Scientist: The target is a bacterial winged helix-turn-helix domain-containing protein, with this sequence: MFKERREYMTELNPFKDNDPAIIQRLVFNLLNKGGKYSSADISIKLHISDPRGHIAKLRQKGVPILDEWCVSELGNRYKRYFIL

The starting minibinder is: EWEVRMRLVSAGKLRRASFRLDDDARLLSESFESEDAPPPPPEEGRARIRVRRKGEPERRYSFYMAPNGDTSDEGVRAMAELIARQLAAKLAAQ

Predicted starting complex, target first:
């Protein structure tokens, strides 16, 4: 049961040393620590205006970012993102 | 036990995978199906995942395959099994 986590974590460095994608690195590091974050959560925490583009680029690099729909107390639907 | 169902659009096919897992996220059974994607086809690489533990509400997730991922039947099976096990294990630890 415990080898699965190790194999998963070992493959979670999608950046080459000379990769200039600084904001993507910050988003990746946040998600890779665990926890679930909405786009608004990421924007506030990292001081960026639209994390969705960066999430899309991380997915293109092969990062296993899942999303789930959530419902606010006001009934609005929104997504939260997390890495396995 | 867990029931995990996945629906993936890849190479113009709508692919489905179903898994049953024990409480330790060990695979108990699996099945795979494939058919031509209906028009208009869903977004290429998108996977929709439904996860249910007995006695609990179903959870729904989305995932996107990397563009350079293995899209063969074997590659899709391996990805689906990995995701199913990792997701069930993550949820069981809560």
């Amino acid at each position: 049961m415990f080898k699965e986590r190790r194999e998963y974590m070992t493959e979670l460095n999608p950046f080459k040393d000379n990769d200039p994608a600084i904001i993507q690195r910050l988003v990746f590091n946040l998600l890779n620590k665990g926890g679930k974050y909405s786009s608004a959560d990421i924007s506030i925490k990292l001081h960026i205006s639209d994390p969705r583009g960066h999430i899309a680029k991380l997915r293109q690099k092969g990062v296993p970012i899942l999303d789930e729909w959530c419902v606010s107390e006001l009934g609005n639907r929104y997504k939260r993102y997390f890495i396995l | 036990e867990w029931e995990v169902r996945m629906r993936l659009v890849s190479a113009g096919k709508l692919r489905r995978a179903s898994f049953r897992l024990d409480d330790d996220a060990r695979l108990l059974s699996e099945s795979f199906e494939s058919e031509d994607a209906p028009p208009p086809p869903p977004e290429e690489g998108r996977a929709r995942i439904r996860v249910r533990r007995k006695g609990e509400p179903e959870r729904r997730y989305s995932f996107y395959m990397a563009p350079n991922g293995d899209t063969s039947d074997e590659g899709v099976r391996a990805m689906a099994e990995l995701i199913a096990r990792q997701l069930a294990a993550k949820l069981a630890a809560q």

All structures and binding changes here are computed, not measured, and come from how a model judges each variant's interface.

The first mutant swaps Q to R at position 86, in the binder's helix, where the glutamine rests against target L84. Does it strengthen the binder's hold?

Colleague: No, predicted binding gets weaker, so the starting design stays. The model cannot place this mutant reliably, which leaves no contacts to explain the loss.

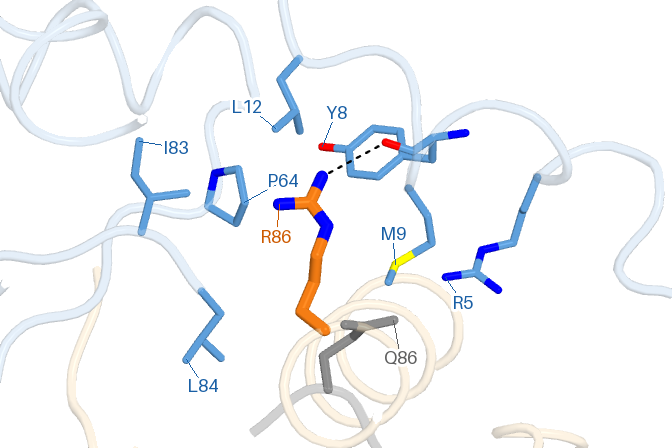
Q to R at binder position 86 near target L84, P64 and Y8, with the old side chain gray, the new one orange and target residues blue. The close-ups each come from a single predicted structure, whose polar contacts are dashed; the text counts only contacts that most of the models share.

Scientist: Binder F63, on the fifth strand, lies against target P64 and L66. Does F to I at position 63 weaken or strengthen binding?

Colleague: It weakens it in the prediction, and the binding pose becomes uncertain. Isoleucine is also hydrophobic, but it is shorter and branches near the backbone, so it may fit that surface poorly.

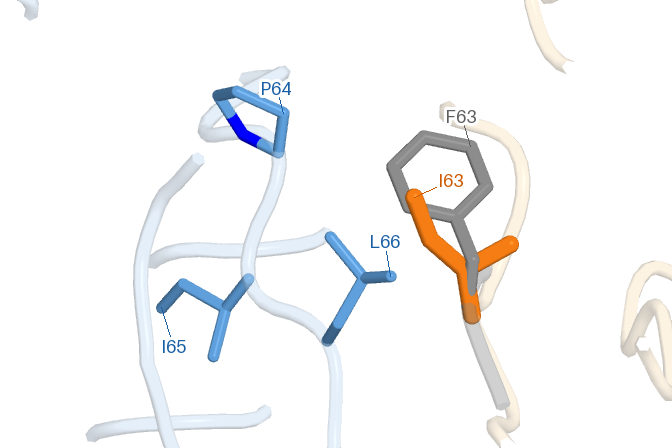
F to I at binder position 63, with target P64, I65 and L66.

Scientist: L87, in the binder's helix, touches target L66 and L84. Is L to E at position 87 better, worse or the same?

Colleague: Far worse, as modelled, with no dependable pose. A carboxylate between leucines would give up water without gaining a polar partner, which probably accounts for the loss.

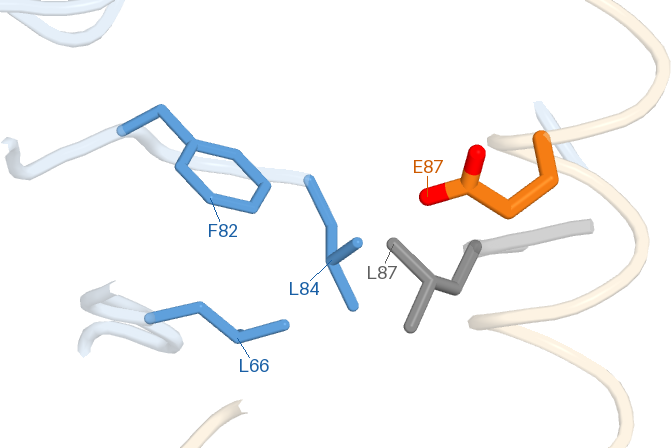
L to E at binder position 87, laid onto the earlier design's pose, with target L66, F82 and L84.

Scientist: Back at the phenylalanine beside target P64 and L66, does F to H at position 63 tighten the hold?

Colleague: No, binding is expected to weaken, and the placement is again unclear. Histidine keeps a ring, but a smaller, more polar one, likely a poor match for these nonpolar residues.

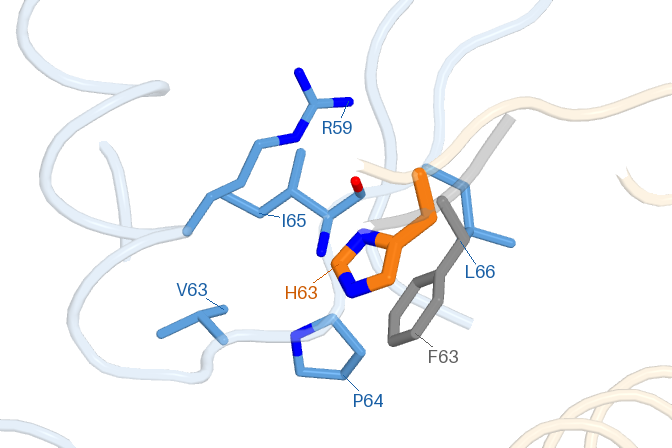
F to H at binder position 63, with target R59, P64 and L66.

Scientist: Binder M79, in the helix, makes no consistent contact with the target. Does M to Y at position 79 weaken or strengthen binding?

Colleague: It strengthens predicted binding greatly, and this becomes the best design so far. The tyrosine makes no consistent contact either, but the pose shifts and binder F63 leaves target P64. The contacts don't explain the gain. Perhaps the ring changes how the helix sits within the binder.

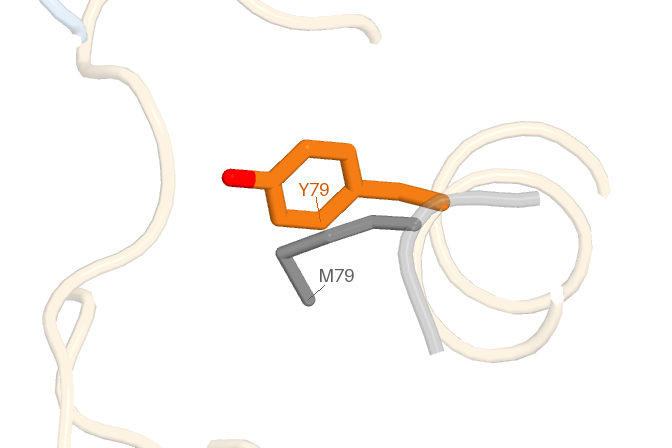
M to Y at binder position 79, with no target residue close enough to be drawn.

Scientist: With Y79 in place, binder Q86 still touches target L84. Is Q to R at position 86 now better, worse or the same?

Colleague: About the same in the model, so it isn't kept. Arginine maintains the L84 contact, plausibly through its carbon stem. Since this swap hurt the starting design, its effect seems to depend on the rest of the binder.

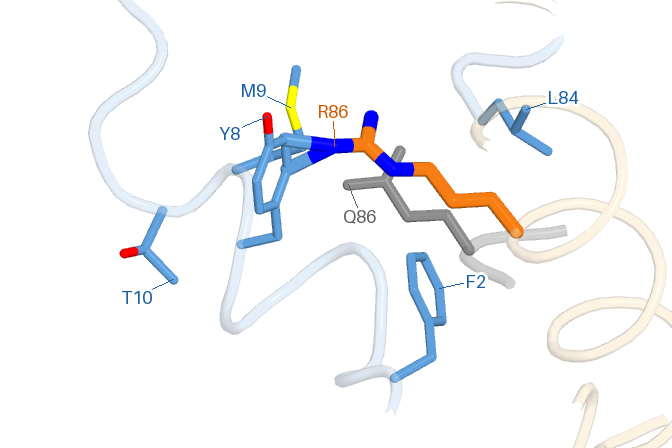
Q to R at binder position 86, with target L84, Y8 and M9.

Scientist: Binder L82, also in the helix, has no lasting target contact. Does L to Y at position 82 improve the hold?

Colleague: No, computed binding stays roughly where it was, and leucine remains. The new tyrosine lies against target R6 and hydrogen bonds to it, while binder Y79 picks up target Y8. These contacts near the target's N-terminus apparently add little.

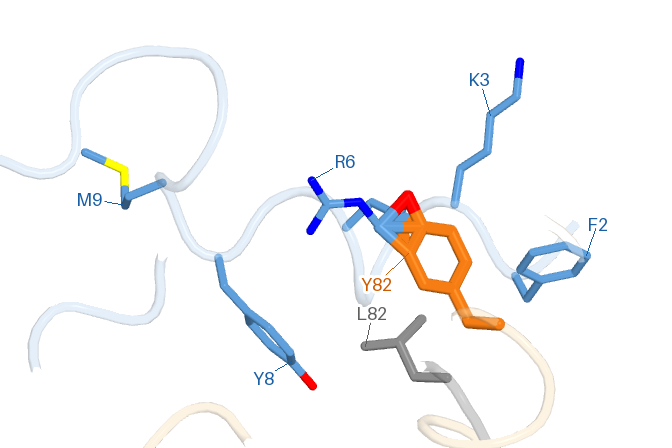
L to Y at binder position 82, with target R6 and Y8.

Scientist: A89, further along the binder's helix, doesn't regularly touch the target. Does A to D at position 89 weaken or strengthen binding?

Colleague: Neither, the prediction is steady, and alanine stays. Aspartate finds no regular partner either, so its charge probably just sits in water.

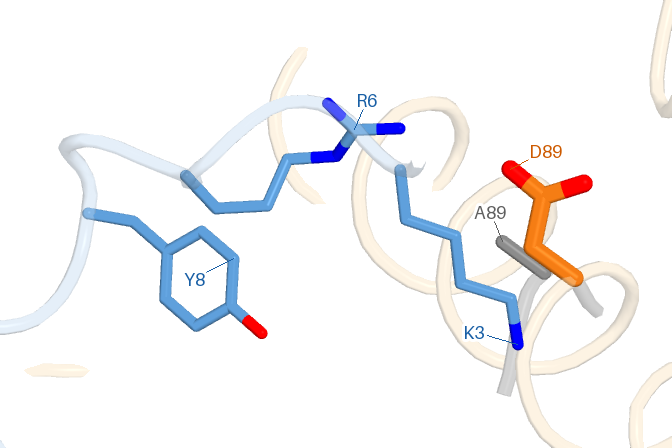
A to D at binder position 89, with target K3, R6 and Y8.

Scientist: K90, in the binder's helix, lies against target F82 and L84 and hydrogen bonds to the backbone of target I83. How does K to E at position 90 compare with the best design so far?

Colleague: It is predicted to be worse. Glutamate forms a salt bridge with target R5, and binder Q86 gains a hydrogen bond to target Y8, but the lysine's contacts are gone. The new polar pairs apparently can't replace a long side chain that covers nonpolar surface and donates a hydrogen bond.

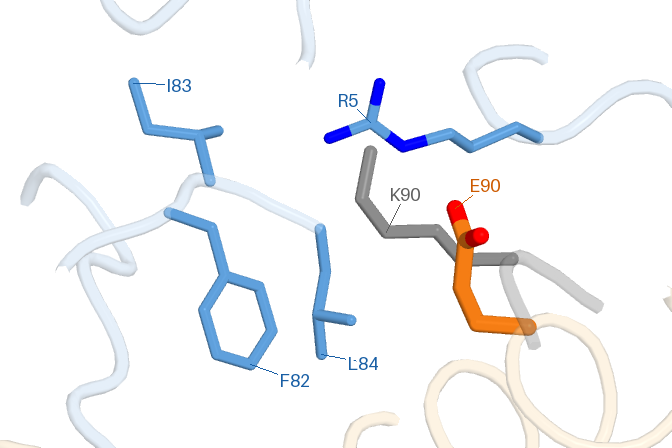
K to E at binder position 90, with target R5, F82, I83 and L84.

Scientist: Binder Y64, on the fifth strand, leans on target R59. Does Y to E at position 64 strengthen binding?

Colleague: No, modelled binding hardly moves, so tyrosine stays. Glutamate also rests against R59, but no salt bridge appears despite the opposite charges. The ring seems dispensable here.

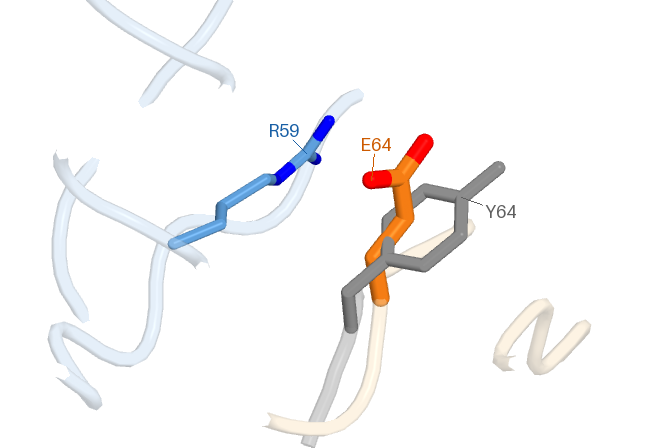
Y to E at binder position 64, with target R59.

Scientist: In the best design so far, binder F63 touches only target L66. Does F to M at position 63 weaken or strengthen binding?

Colleague: It strengthens it in the prediction, and this mutant, carrying both Y79 and M63, becomes the best design so far. Methionine keeps L66 and regains target P64. Being nonpolar, unbranched and flexible, it can probably follow this surface better than a rigid ring or a branched side chain, though isoleucine and histidine were tried only before Y79 arrived.

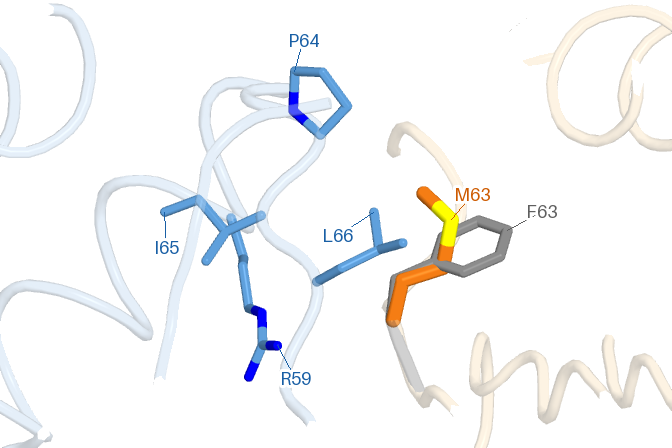
F to M at binder position 63, with target P64, I65 and L66.

Scientist: Binder L82 still lacks a consistent target contact. Is L to E at position 82 better, worse or the same?

Colleague: The same, by the model's estimate, and it isn't adopted. Glutamate makes no lasting contact, even with target R6 nearby. With tyrosine also neutral, this position appears to matter little to the interface.

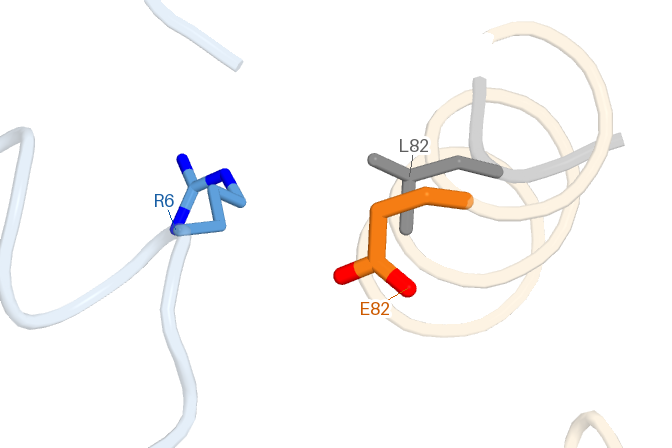
L to E at binder position 82, with target R6.

Scientist: Binder L87 sits against target L66 and L84. Does L to W at position 87 give a firmer hold?

Colleague: No, predicted binding gets much weaker, and the model settles on no trustworthy pose. Tryptophan is hydrophobic but probably too bulky for the space. Taken with the glutamate result, this suggests that both size and polarity matter.

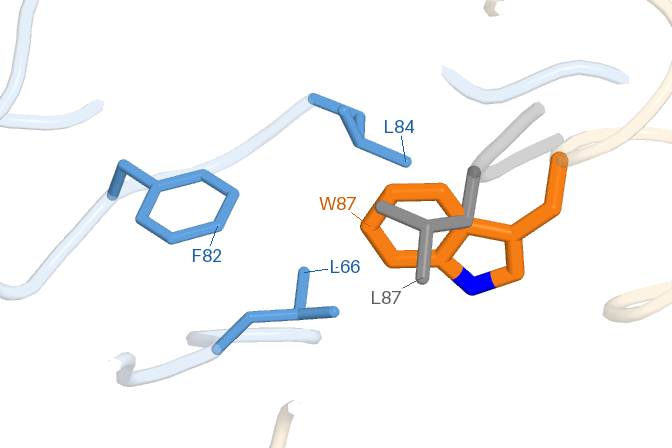
L to W at binder position 87, with target L66, F82 and L84.

Scientist: With M63 present, binder Y64 still meets target R59. Does Y to E at position 64 weaken or strengthen binding this time?

Colleague: Neither, expected binding is steady again, and tyrosine is retained. Glutamate lies against R59 as before. Getting this result in both designs supports the idea that the contact doesn't depend on a ring or a negative charge.

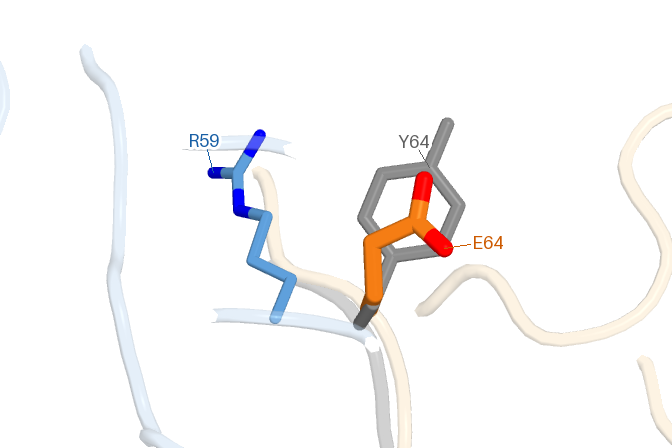
Y to E at binder position 64 in the M63 design, with target R59.

Scientist: Take binder L87 again, against target L66 and L84. Is L to A at position 87 better, worse or the same?

Colleague: Far worse in the prediction. Alanine loses L66 and only grazes L84, and the pose shifts. A methyl group likely leaves the space underfilled. Charged, larger and smaller replacements all fare badly, which points to a snug hydrophobic fit for leucine.

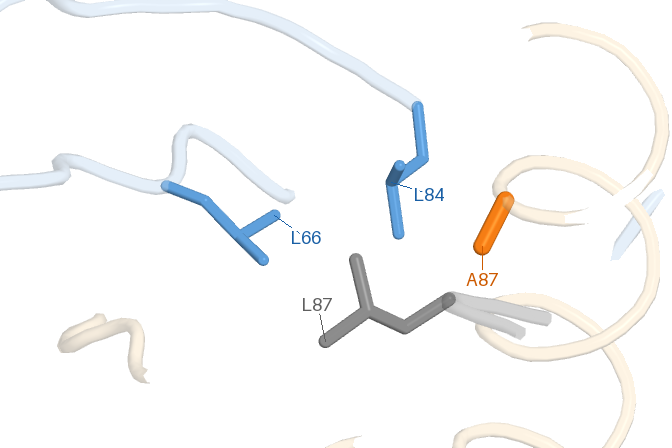
L to A at binder position 87, with target L66 and L84.

Scientist: Binder M63 covers target P64 and L66. Does M to K at position 63 strengthen the hold?

Colleague: No, computed binding falls sharply, and no reliable pose emerges. Lysine is also long and flexible, but it ends in a charge that would be costly to bury. Flexibility seems useful here only in a nonpolar side chain.

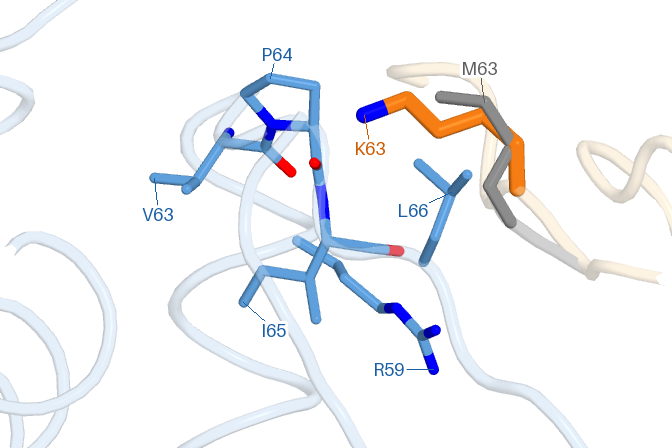
M to K at binder position 63, laid onto the earlier design's pose, with target R59, P64 and L66.

Scientist: R46, on the binder's fourth strand, sits near target K79, another positive charge. Does R to Y at position 46 weaken or strengthen binding?

Colleague: It weakens modelled binding, so arginine stays. Tyrosine rests against target R59, and the pose shifts. Removing a likely repulsion might be expected to help, and the contacts don't explain why it doesn't. The shifted pose may simply fit less well.

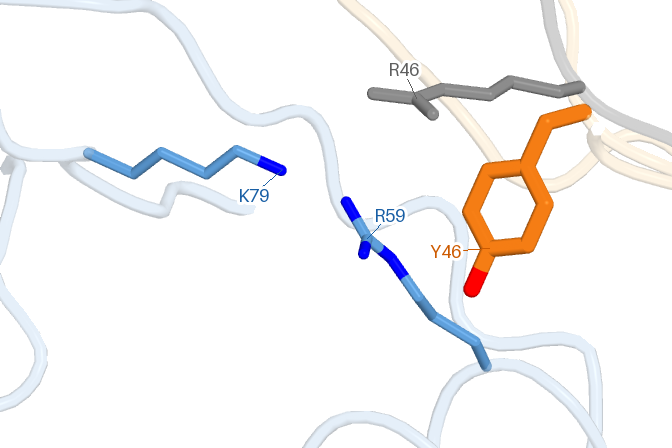
R to Y at binder position 46, with target R59 and K79.

Scientist: Binder K90 lies across target F82 and L84. Is K to R at position 90 better, worse or the same?

Colleague: About the same, as predicted, and lysine is kept. Arginine holds on to F82 and hydrogen bonds to the backbone of target I83, though it loses L84. Unlike glutamate, it shares lysine's long stem and positive, hydrogen-donating tip, which probably lets it stand in.

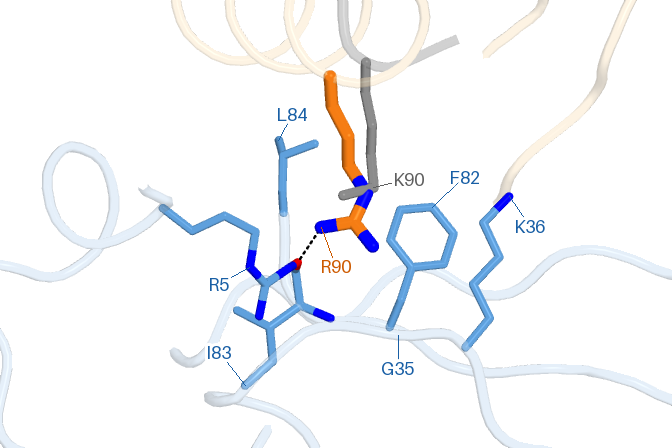
K to R at binder position 90, with target F82, I83 and L84.

Scientist: Binder Y61, on the fifth strand, touches target L66, E68 and F82. Does Y to D at position 61 strengthen binding?

Colleague: No, predicted binding is much weaker, and the binder's placement becomes uncertain. Aspartate removes the broad ring that covered L66 and F82 and would put a negative charge near E68. Either could contribute, and this swap can't separate them.

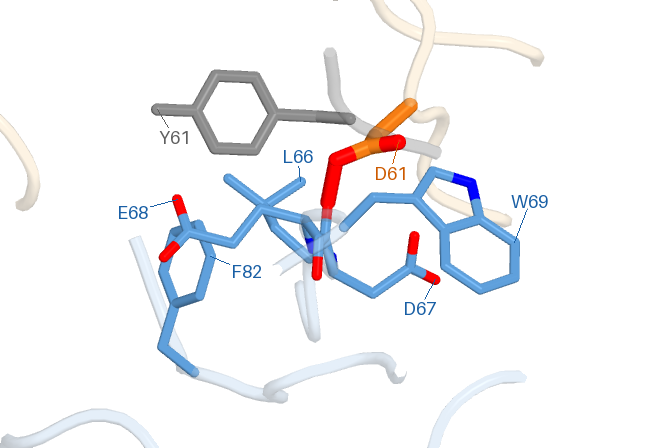
Y to D at binder position 61, with target L66, E68 and F82.

Scientist: Which design comes out best overall?

Colleague: The one with M to Y at position 79 and F to M at position 63. It is predicted to bind far better than the start, with a confidently modelled interface. Its sequence is: EWEVRMRLVSAGKLRRASFRLDDDARLLSESFESEDAPPPPPEEGRARIRVRRKGEPERRYSMYMAPNGDTSDEGVRAYAELIARQLAAKLAAQ

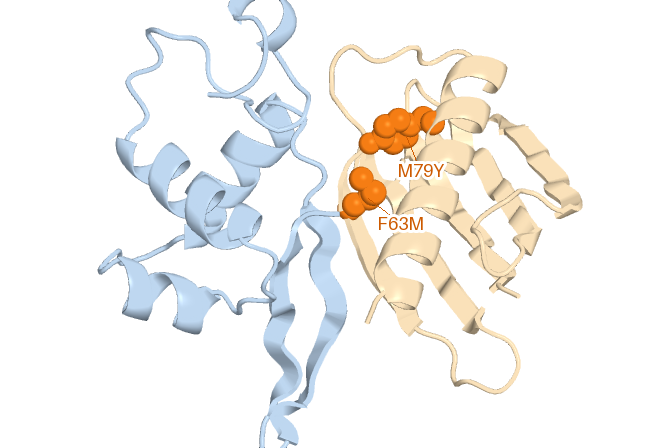
The whole final complex, with the target pale blue, the binder pale orange and the side chains that differ from the start as orange spheres.

Scientist: What does this target want from a binder?

Colleague: The predictions favor covering the nonpolar surface formed by target P64, L66, F82 and L84, alongside a strand pairing in which binder S62 hydrogen bonds backbone to backbone with target D67. On the binder, they favor tyrosine's broad ring at 61, a flexible nonpolar methionine at 63, a closely fitting leucine at 87, and a long positive side chain, lysine or arginine, at 90. They also favor tyrosine at 79, whose large benefit seems indirect, and arginine over tyrosine at 46 despite the nearby like charge.

Binder positions 64, 82 and 89 tolerate the swaps tried, as does 86 once Y79 is present, and extra contacts with the target's N-terminal stretch bring no predicted gain. The predictions argue against charge at 63 or 87, isoleucine or histidine at 63, acidic residues at 61 or 90, and anything much larger or smaller than leucine at 87.